Engineer: The target is the Activator of Hsp90 ATPase homologue 1/2-like C-terminal domain-containing protein from Aeromicrobium.

Target sequence: MDVQLVIDIHRHLDASRDRVYRAFVDEHELTEWFGPFAAFVVPGTLSIDVRPGGHRTLTMATYSGSMSWTVDTTYTEVVENERLVGQEQVTGIPAFEGAPPFTVSLGFFDEKGGTRVELRAGPCPREAEATSRDFWMQSFSKLDSLLARHDRT

Starting minibinder: MKKTKKELKEELKSKIPEYEERLENFERDHADDDDDDDDNAIVYRRLKGMMKFEIALLKLVLASMP

A model of the two together, with the target as the first chain:
């Protein structure tokens, strides 16, 4: 009956596939861009093991102190510089705590001297779709800025 | 110091209108900045996005509490 609520975002980034991929798997870089403008990865909470069956966990907090939540991912598919797929669980936001893990899928494709990242995430709770979409849109804006800073060296 | 579910819910009910008023004042004060491509417009859109996301997140949490 209901249309499955899947977030589908395509983003061009001005860096090579291997550079973009590294931002998603390198623990030092991931903490610099992952999350909306209003939140950050709490120092010391990121653990990441990028392999099939490996896990990523991190805790996010708002700068205001209003909220924190934990994001846990179990990777199911890892193809270096090409694809990351995992099952994601969110703890600390009630809308997600009653739902099963959802799939987050990332594809990395060469595109005119840069990379097209294709994100698909879901199915997500209906009430959380807009917030989850904004999460990724803002994260990608931060990633774009991070990649631009590195080109200046 | 842990907050009860009731205390958190009441805090959210009071904070959301405060944050909405802050956003309205911010948008009013910067009404001319939204359509440009200069540095001021970029900062404006990021700050607006920051405020909107936090309001949306707090509303999501409140709505999904029993």
């Amino acid at each position: 009956m209901d249309v499955q609520l899947v977030i589908d975002i395509h983003r061009h980034l001005d860096a090579s596939r291997d550079r973009v991929y590294r931002a998603f798997v390198d623990e030092h870089e991931l903490t610099e861009w992952f999350g909306p403008f209003a939140a950050f990865v709490v120092p010391g909470t990121l653990s990441i093991d990028v392999r099939p069956g490996g896990h990523r966990t991190l805790t996010m907090a708002t700068y205001s102190g209003s909220m924190s939540w934990t994001v846990d991912t179990t990777y199911t598919e890892v193809v270096e510089n090409e694809r990351l797929v995992g099952q994601e669980q969110v703890t600390g936001i009630p809308a997600f705590e009653g739902a099963p893990p959802f799939t987050v899928s990332l594809g990395f494709f060469d595109e005119k001297g840069g990379t097209r990242v294709e994100l698909r995430a879901g199915p997500c709770p209906r009430e959380a779709e807009a917030t989850s979409r904004d999460f990724w849109m803002q994260s990608f804006s931060k990633l774009d800025s991070l990649l631009a800073r590195h080109d200046r060296t | 110091m842990k907050k009860t579910k009731k205390e958190l819910k009441e805090e959210l009910k009071s904070k959301i209108p405060e944050y909405e008023e802050r956003l309205e004042n911010f948008e009013r004060d910067h009404a001319d900045d939204d359509d440009d491509d200069d540095d001021n417009a970029i900062v404006y859109r990021r700050l607006k996005g920051m405020m909107k996301f936090e309001i949306a997140l707090l509303k999501l949490v409140l709505a999904s509490m029993p």

Analyst: Every structure and outcome here is a computed prediction, with nothing measured in a lab.

Engineer: The first candidate is M50G. In the binder's second helix, M50 rests against the target's F37 and A38. What happens?

Analyst: Computed binding goes up sharply, making this the baseline. Glycine only grazes target F37, A38 and Q138, but binder Y19 now meets target S64 and S66, hydrogen bonding to S64. Removing bulk probably lets the binder settle closer.

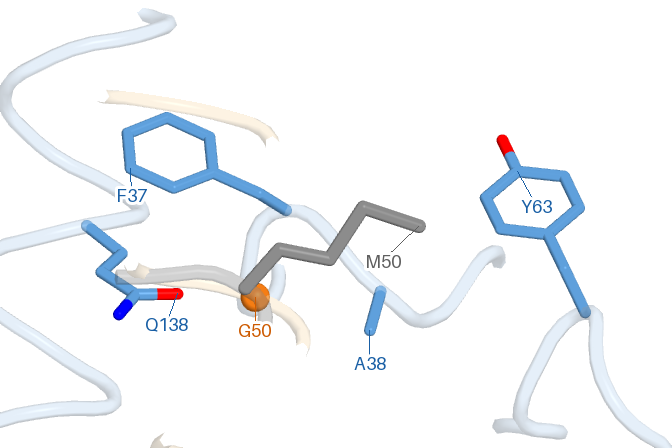
M50G beside target F37, A38, Y63 and Q138, with the old side chain gray, the new orange and the target blue. Dashes in these pictures mark polar contacts in a single prediction; the text counts only contacts that most of the models share.

Engineer: What about F53N? That ring, on the same helix, sits among target P36, T131, D134 and F135.

Analyst: Computed binding goes down. The binder shifts position, and asparagine just skims target F37 and A38. A small polar group seems unable to replace the ring as an anchor.

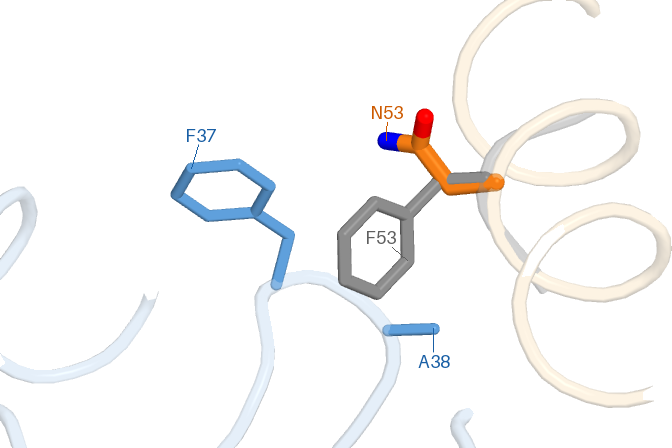
F53N near target F37 and A38, with the old binder overlaid on the new pose.

Engineer: Next come F53I, L58I and S64M. Besides the ring's contacts, binder L58 touches target M67, and binder S64 meets target P94 and A95, hydrogen bonding to A95's backbone.

Analyst: Computed binding drops steeply. I53 trades target T131 for Q138, I58 keeps M67, and M64 loses P94 and the hydrogen bond. Either the missing ring or the longer residue at 64 could contribute, but the effects are entangled.

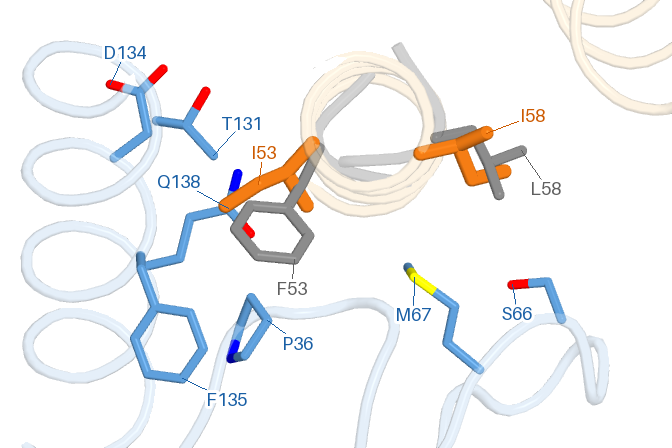
F53I and L58I with target P36, S66, M67, T131, D134, F135 and Q138.

Engineer: And S64M alone, replacing that serine by target P94 and A95?

Analyst: Computed binding goes down, though less than with all three mutations. Methionine reaches target A95 and E127 but gives up P94 and the backbone bond. A compact polar residue likely fits better.

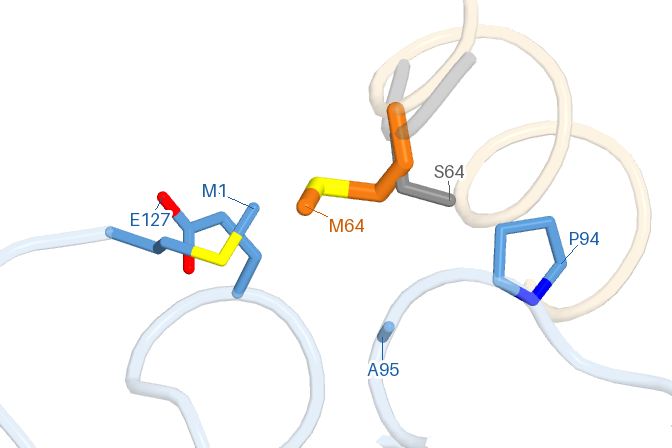
S64M with target M1, P94, A95 and E127.

Engineer: How do R46Q, G49A and K59Y fare? Binder R46 lies against target F37 and hydrogen bonds to S141 and S145. G49's backbone bonds to target Q138, while K59 has no stable partner.

Analyst: Computed binding holds level, so the baseline stays. Q46 keeps target F37 without the serine bonds, A49 adds F37, and Y59 stays unengaged. Binder S64 also loses its bond to A95. These lost bonds look dispensable, unless something offsets them.

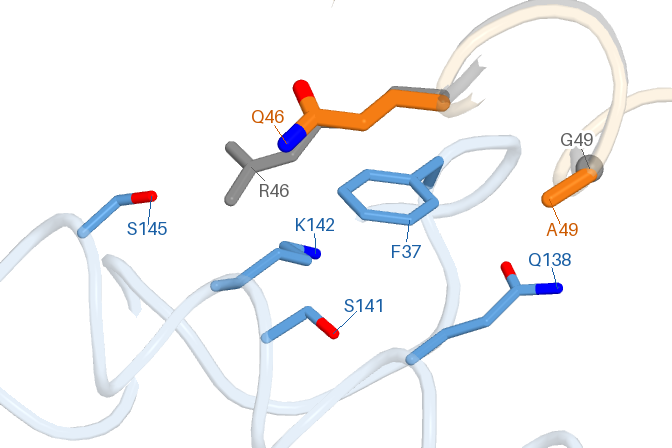
R46Q and G49A with target F37, Q138, S141, K142 and S145.

Engineer: Then E54Q. This second-helix glutamate touches target T62 and hydrogen bonds to the target's loop serines, S64 and S66.

Analyst: There is a large fall in computed binding. Glutamine retains only the bond to target S64, and binder Y19 loses both serines. A charged carboxylate probably accepts bonds from these hydroxyls better than an amide does.

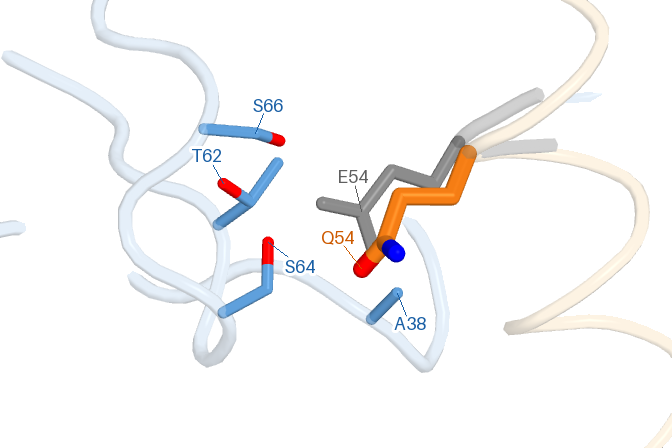
E54Q with target A38, T62, S64 and S66.

Engineer: What if E54N puts a shorter amide by that threonine and those serines?

Analyst: Computed binding again goes far down. Asparagine bonds only to target S66 and misses T62, apparently lacking both reach and charge.

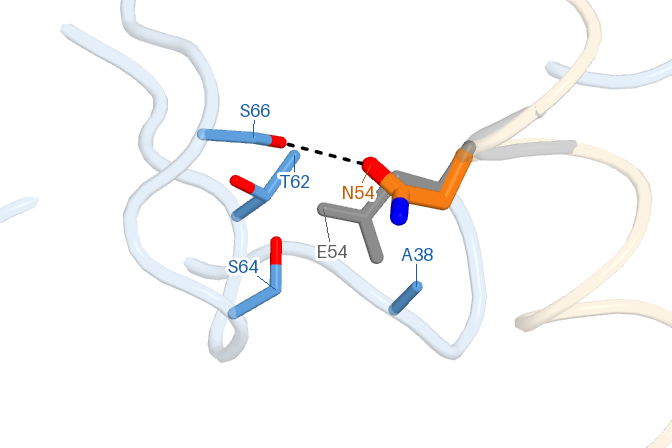
E54N with target A38, T62, S64 and S66.

Engineer: And E54M, a nonpolar chain in place of the serine-bonding glutamate?

Analyst: Computed binding sinks heavily. Methionine lies against target A38 and T62 but bonds to neither serine. Nonpolar contact seems a poor substitute here.

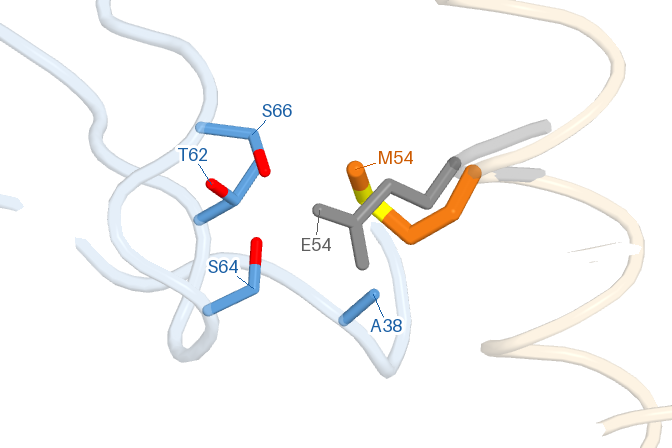
E54M with target A38, T62, S64 and S66.

Engineer: F53D swaps the ring between target P36 and F135 for an acid. What follows?

Analyst: Computed binding goes down a long way. The binder moves, leaving aspartate against target F37. The ring's site is largely nonpolar and borders target D134, so a negative charge is probably unwelcome.

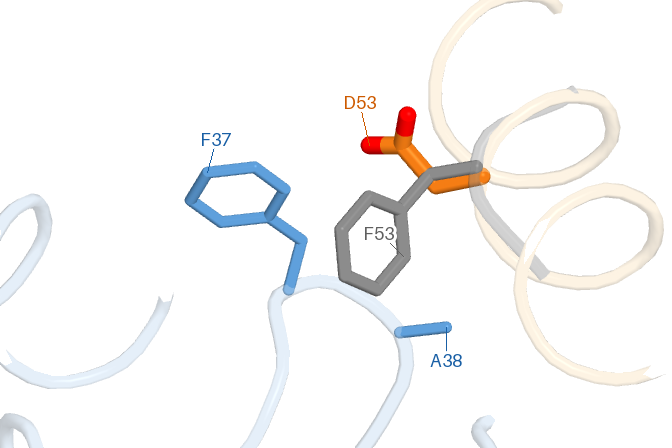
F53D near target F37 and A38, with the old binder overlaid on the new pose.

Engineer: How about A56K? This second-helix alanine only brushes target T131.

Analyst: Computed binding is essentially unchanged, and the mutation isn't kept. Lysine meets target A130 and T131 and forms a salt bridge with D134. Ordering a flexible chain and stripping its water may cancel the gain.

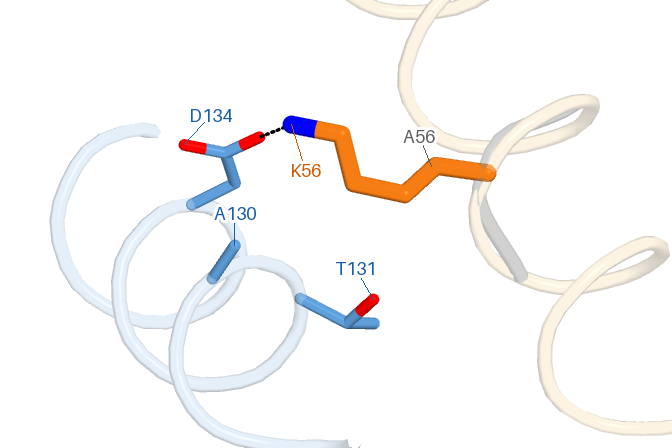
A56K with target A130, T131 and D134.

Engineer: Next is R46K, at the arginine that meets target F37, S141 and S145.

Analyst: Computed binding stays about even, as does the choice of baseline. Lysine keeps target F37 and the S145 bond, suggesting that bonding to S141 adds little.

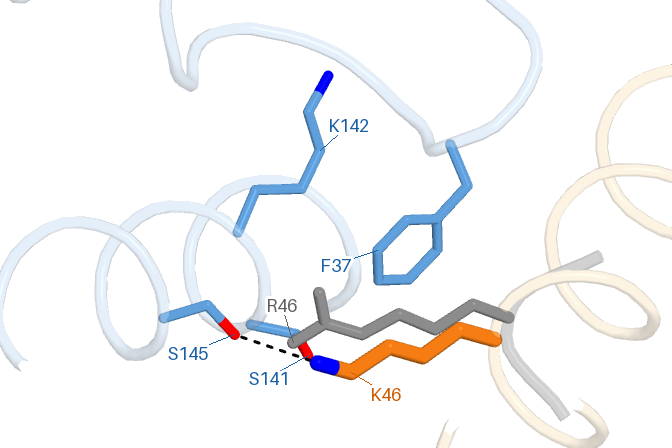
R46K with target F37, S141, K142 and S145.

Engineer: E54D shortens the acid facing target T62, S64 and S66. What does that do?

Analyst: It sends computed binding sharply down. Aspartate still bonds to both target serines but loses T62, and binder Y19 and S64 lose their hydrogen bonds. The shorter reach may pull the binder out of alignment, so length appears to matter alongside charge.

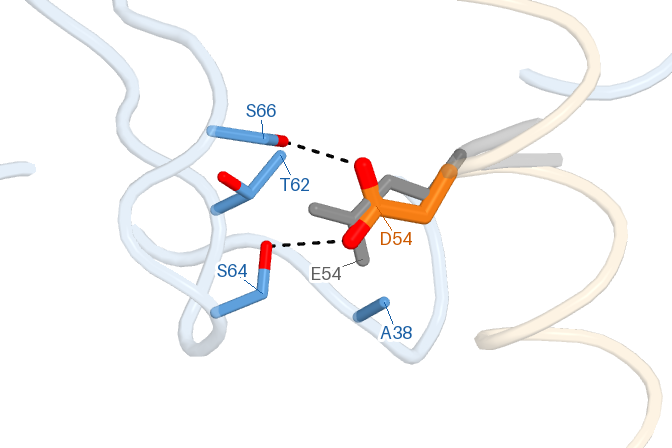
E54D with target A38, T62, S64 and S66.

Engineer: Now H30N, A56G and L57F. Binder H30, in the first helix, has no lasting contact, A56 skims target T131, and L57 nestles against target M67, W69 and I93.

Analyst: Computed binding declines. N30 and G56 engage no more than before. F57 adds target T131, but binder L60 loses target A95, and binder V61 and S64 lose P94. The ring may prop up the helix end, though it isn't tested alone.

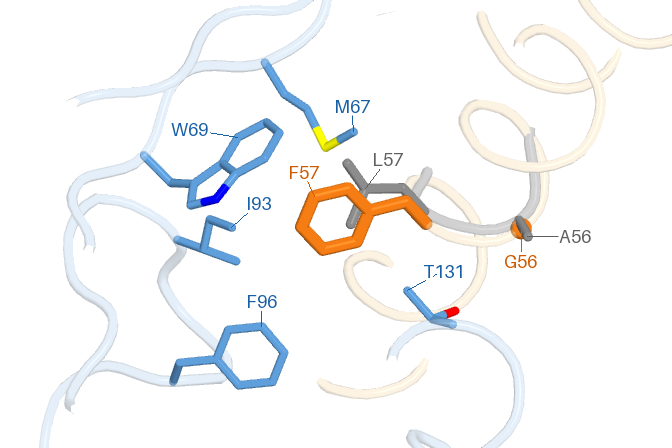
L57F and A56G with target M67, W69, I93, F96 and T131.

Engineer: What of D38G, F53W and S64T? Binder D38 is in a loop with no steady partner. F53 occupies the site by target P36 and F135, and binder S64 bonds to target A95.

Analyst: Computed binding goes up, and all three enter the baseline. Tryptophan keeps the old ring's partners, adds target A39 and W69, and hydrogen bonds to T131's backbone. Threonine preserves the A95 bond and adds target E127, while G38 remains unengaged. Fuller filling by tryptophan is a plausible cause, but no mutation is isolated.

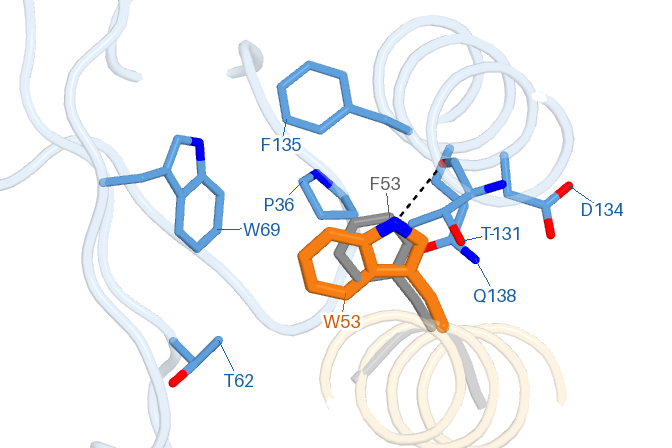
F53W with target P36, T62, W69, T131, D134, F135 and Q138.

Engineer: Then K15H, L57Y and L58A. Binder K15, in the first helix, grazes target S66. L57 touches target M67, W69, I93 and T131, and L58 touches S66 and M67.

Analyst: Computed binding goes down. H15 and A58 lose target S66, Y57 exchanges I93 and T131 for F96, and binder L60 slips off A95. A ring at 57 may be too bulky, although this candidate also has other mutations.

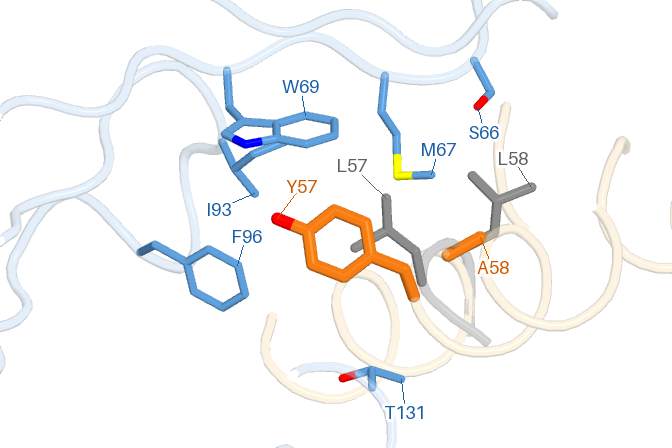
L57Y and L58A with target S66, M67, W69, I93, F96 and T131.

Engineer: And K15L, Y19F and A56G? Binder K15 and A56 lightly touch target S66 and T131 respectively. Y19 lies against target S64 and S66, bonding to S64.

Analyst: Computed binding hardly moves, so the baseline stands. L15 and G56 remain marginal, and F19 touches target S64 without the hydrogen bond. The tyrosine's hydroxyl therefore looks optional.

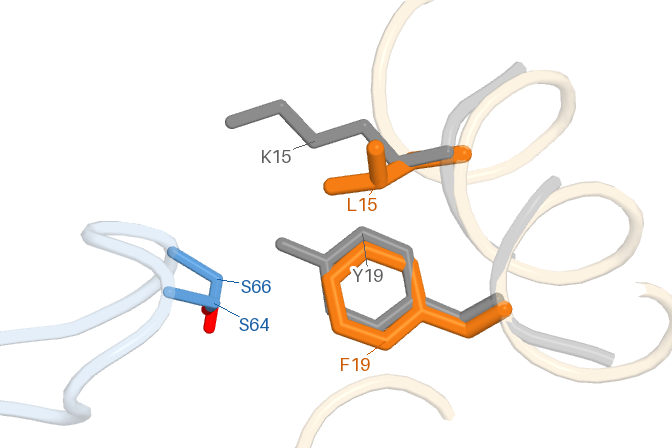
Y19F and K15L with target S64 and S66.

Engineer: What about G49A alone, where the binder's backbone bonds to target Q138?

Analyst: Computed binding is much the same, and glycine stays. Alanine keeps that bond and adds target F37, while binder W53 loses F135. The gain and loss may balance.

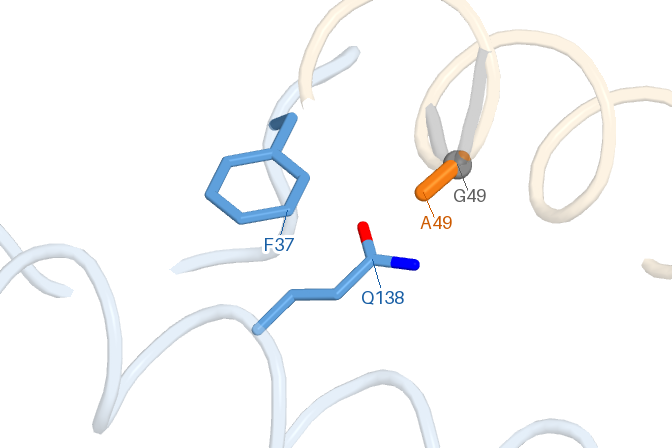
G49A with target F37 and Q138.

Engineer: Consider R46E, G50Q and W53F. Binder R46 meets target F37, S141 and S145, G50 skims F37, A38 and Q138, and W53 spans the site from P36 to W69 and F135.

Analyst: Computed binding plunges. E46 loses the serine bonds, Q50 presses on target F37 and A38, and F53 gives up A39, W69 and the T131 bond. Renewed bulk at 50 would fit the M50G result, but any of the three could contribute.

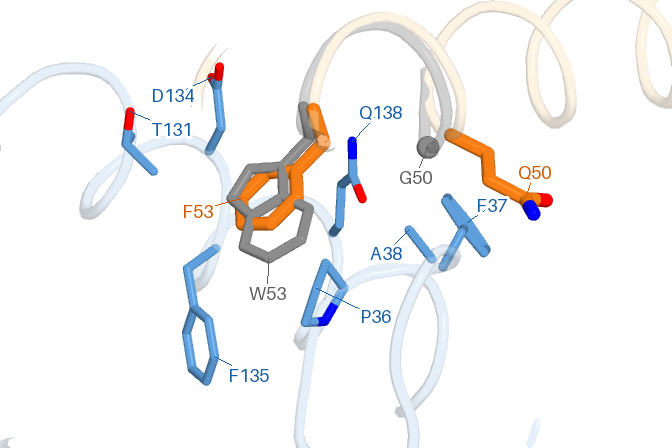
W53F and G50Q with target P36, F37, A38, T131, D134, F135 and Q138.

Engineer: Which design is best overall?

Analyst: The one carrying D38G, M50G, F53W and S64T. Its modelled interface is confident, and its computed binding is far above the start's.

Final sequence: MKKTKKELKEELKSKIPEYEERLENFERDHADDDDDDGDNAIVYRRLKGGMKWEIALLKLVLATMP

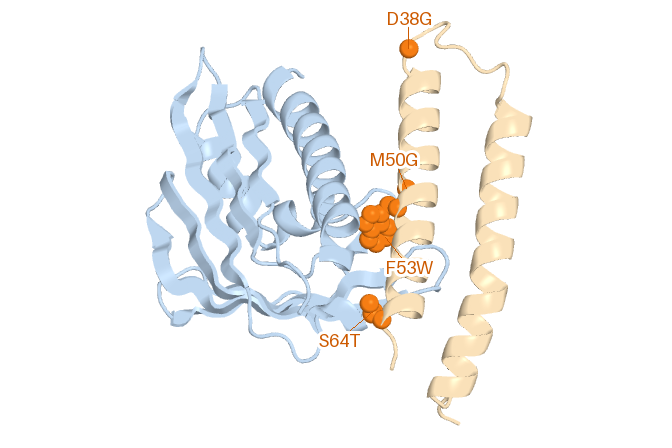
The final complex, with the target pale blue, the binder pale orange and side chains that differ from the start as orange spheres.

Engineer: So what does this target want from a binder?

Analyst: The predictions favor a closely seated helix, with glycine at binder position 50 facing target F37 and A38. They favor a large aromatic at 53, with tryptophan in the best design, and glutamate at 54 to reach target T62, S64 and S66.

Binder L57, L58, L60 and V61 supply aliphatic cover for the patch around target M67, W69, P94 and A95. Serine or threonine suits position 64, and a ring at 19 lies against the target's serine loop. Positions 46, 49 and 56 tolerate some variation without a predicted gain.

The predictions argue against bulk at 50, small polar residues at 53, any tested replacement of E54, methionine at 64 and, less certainly, aromatics at 57.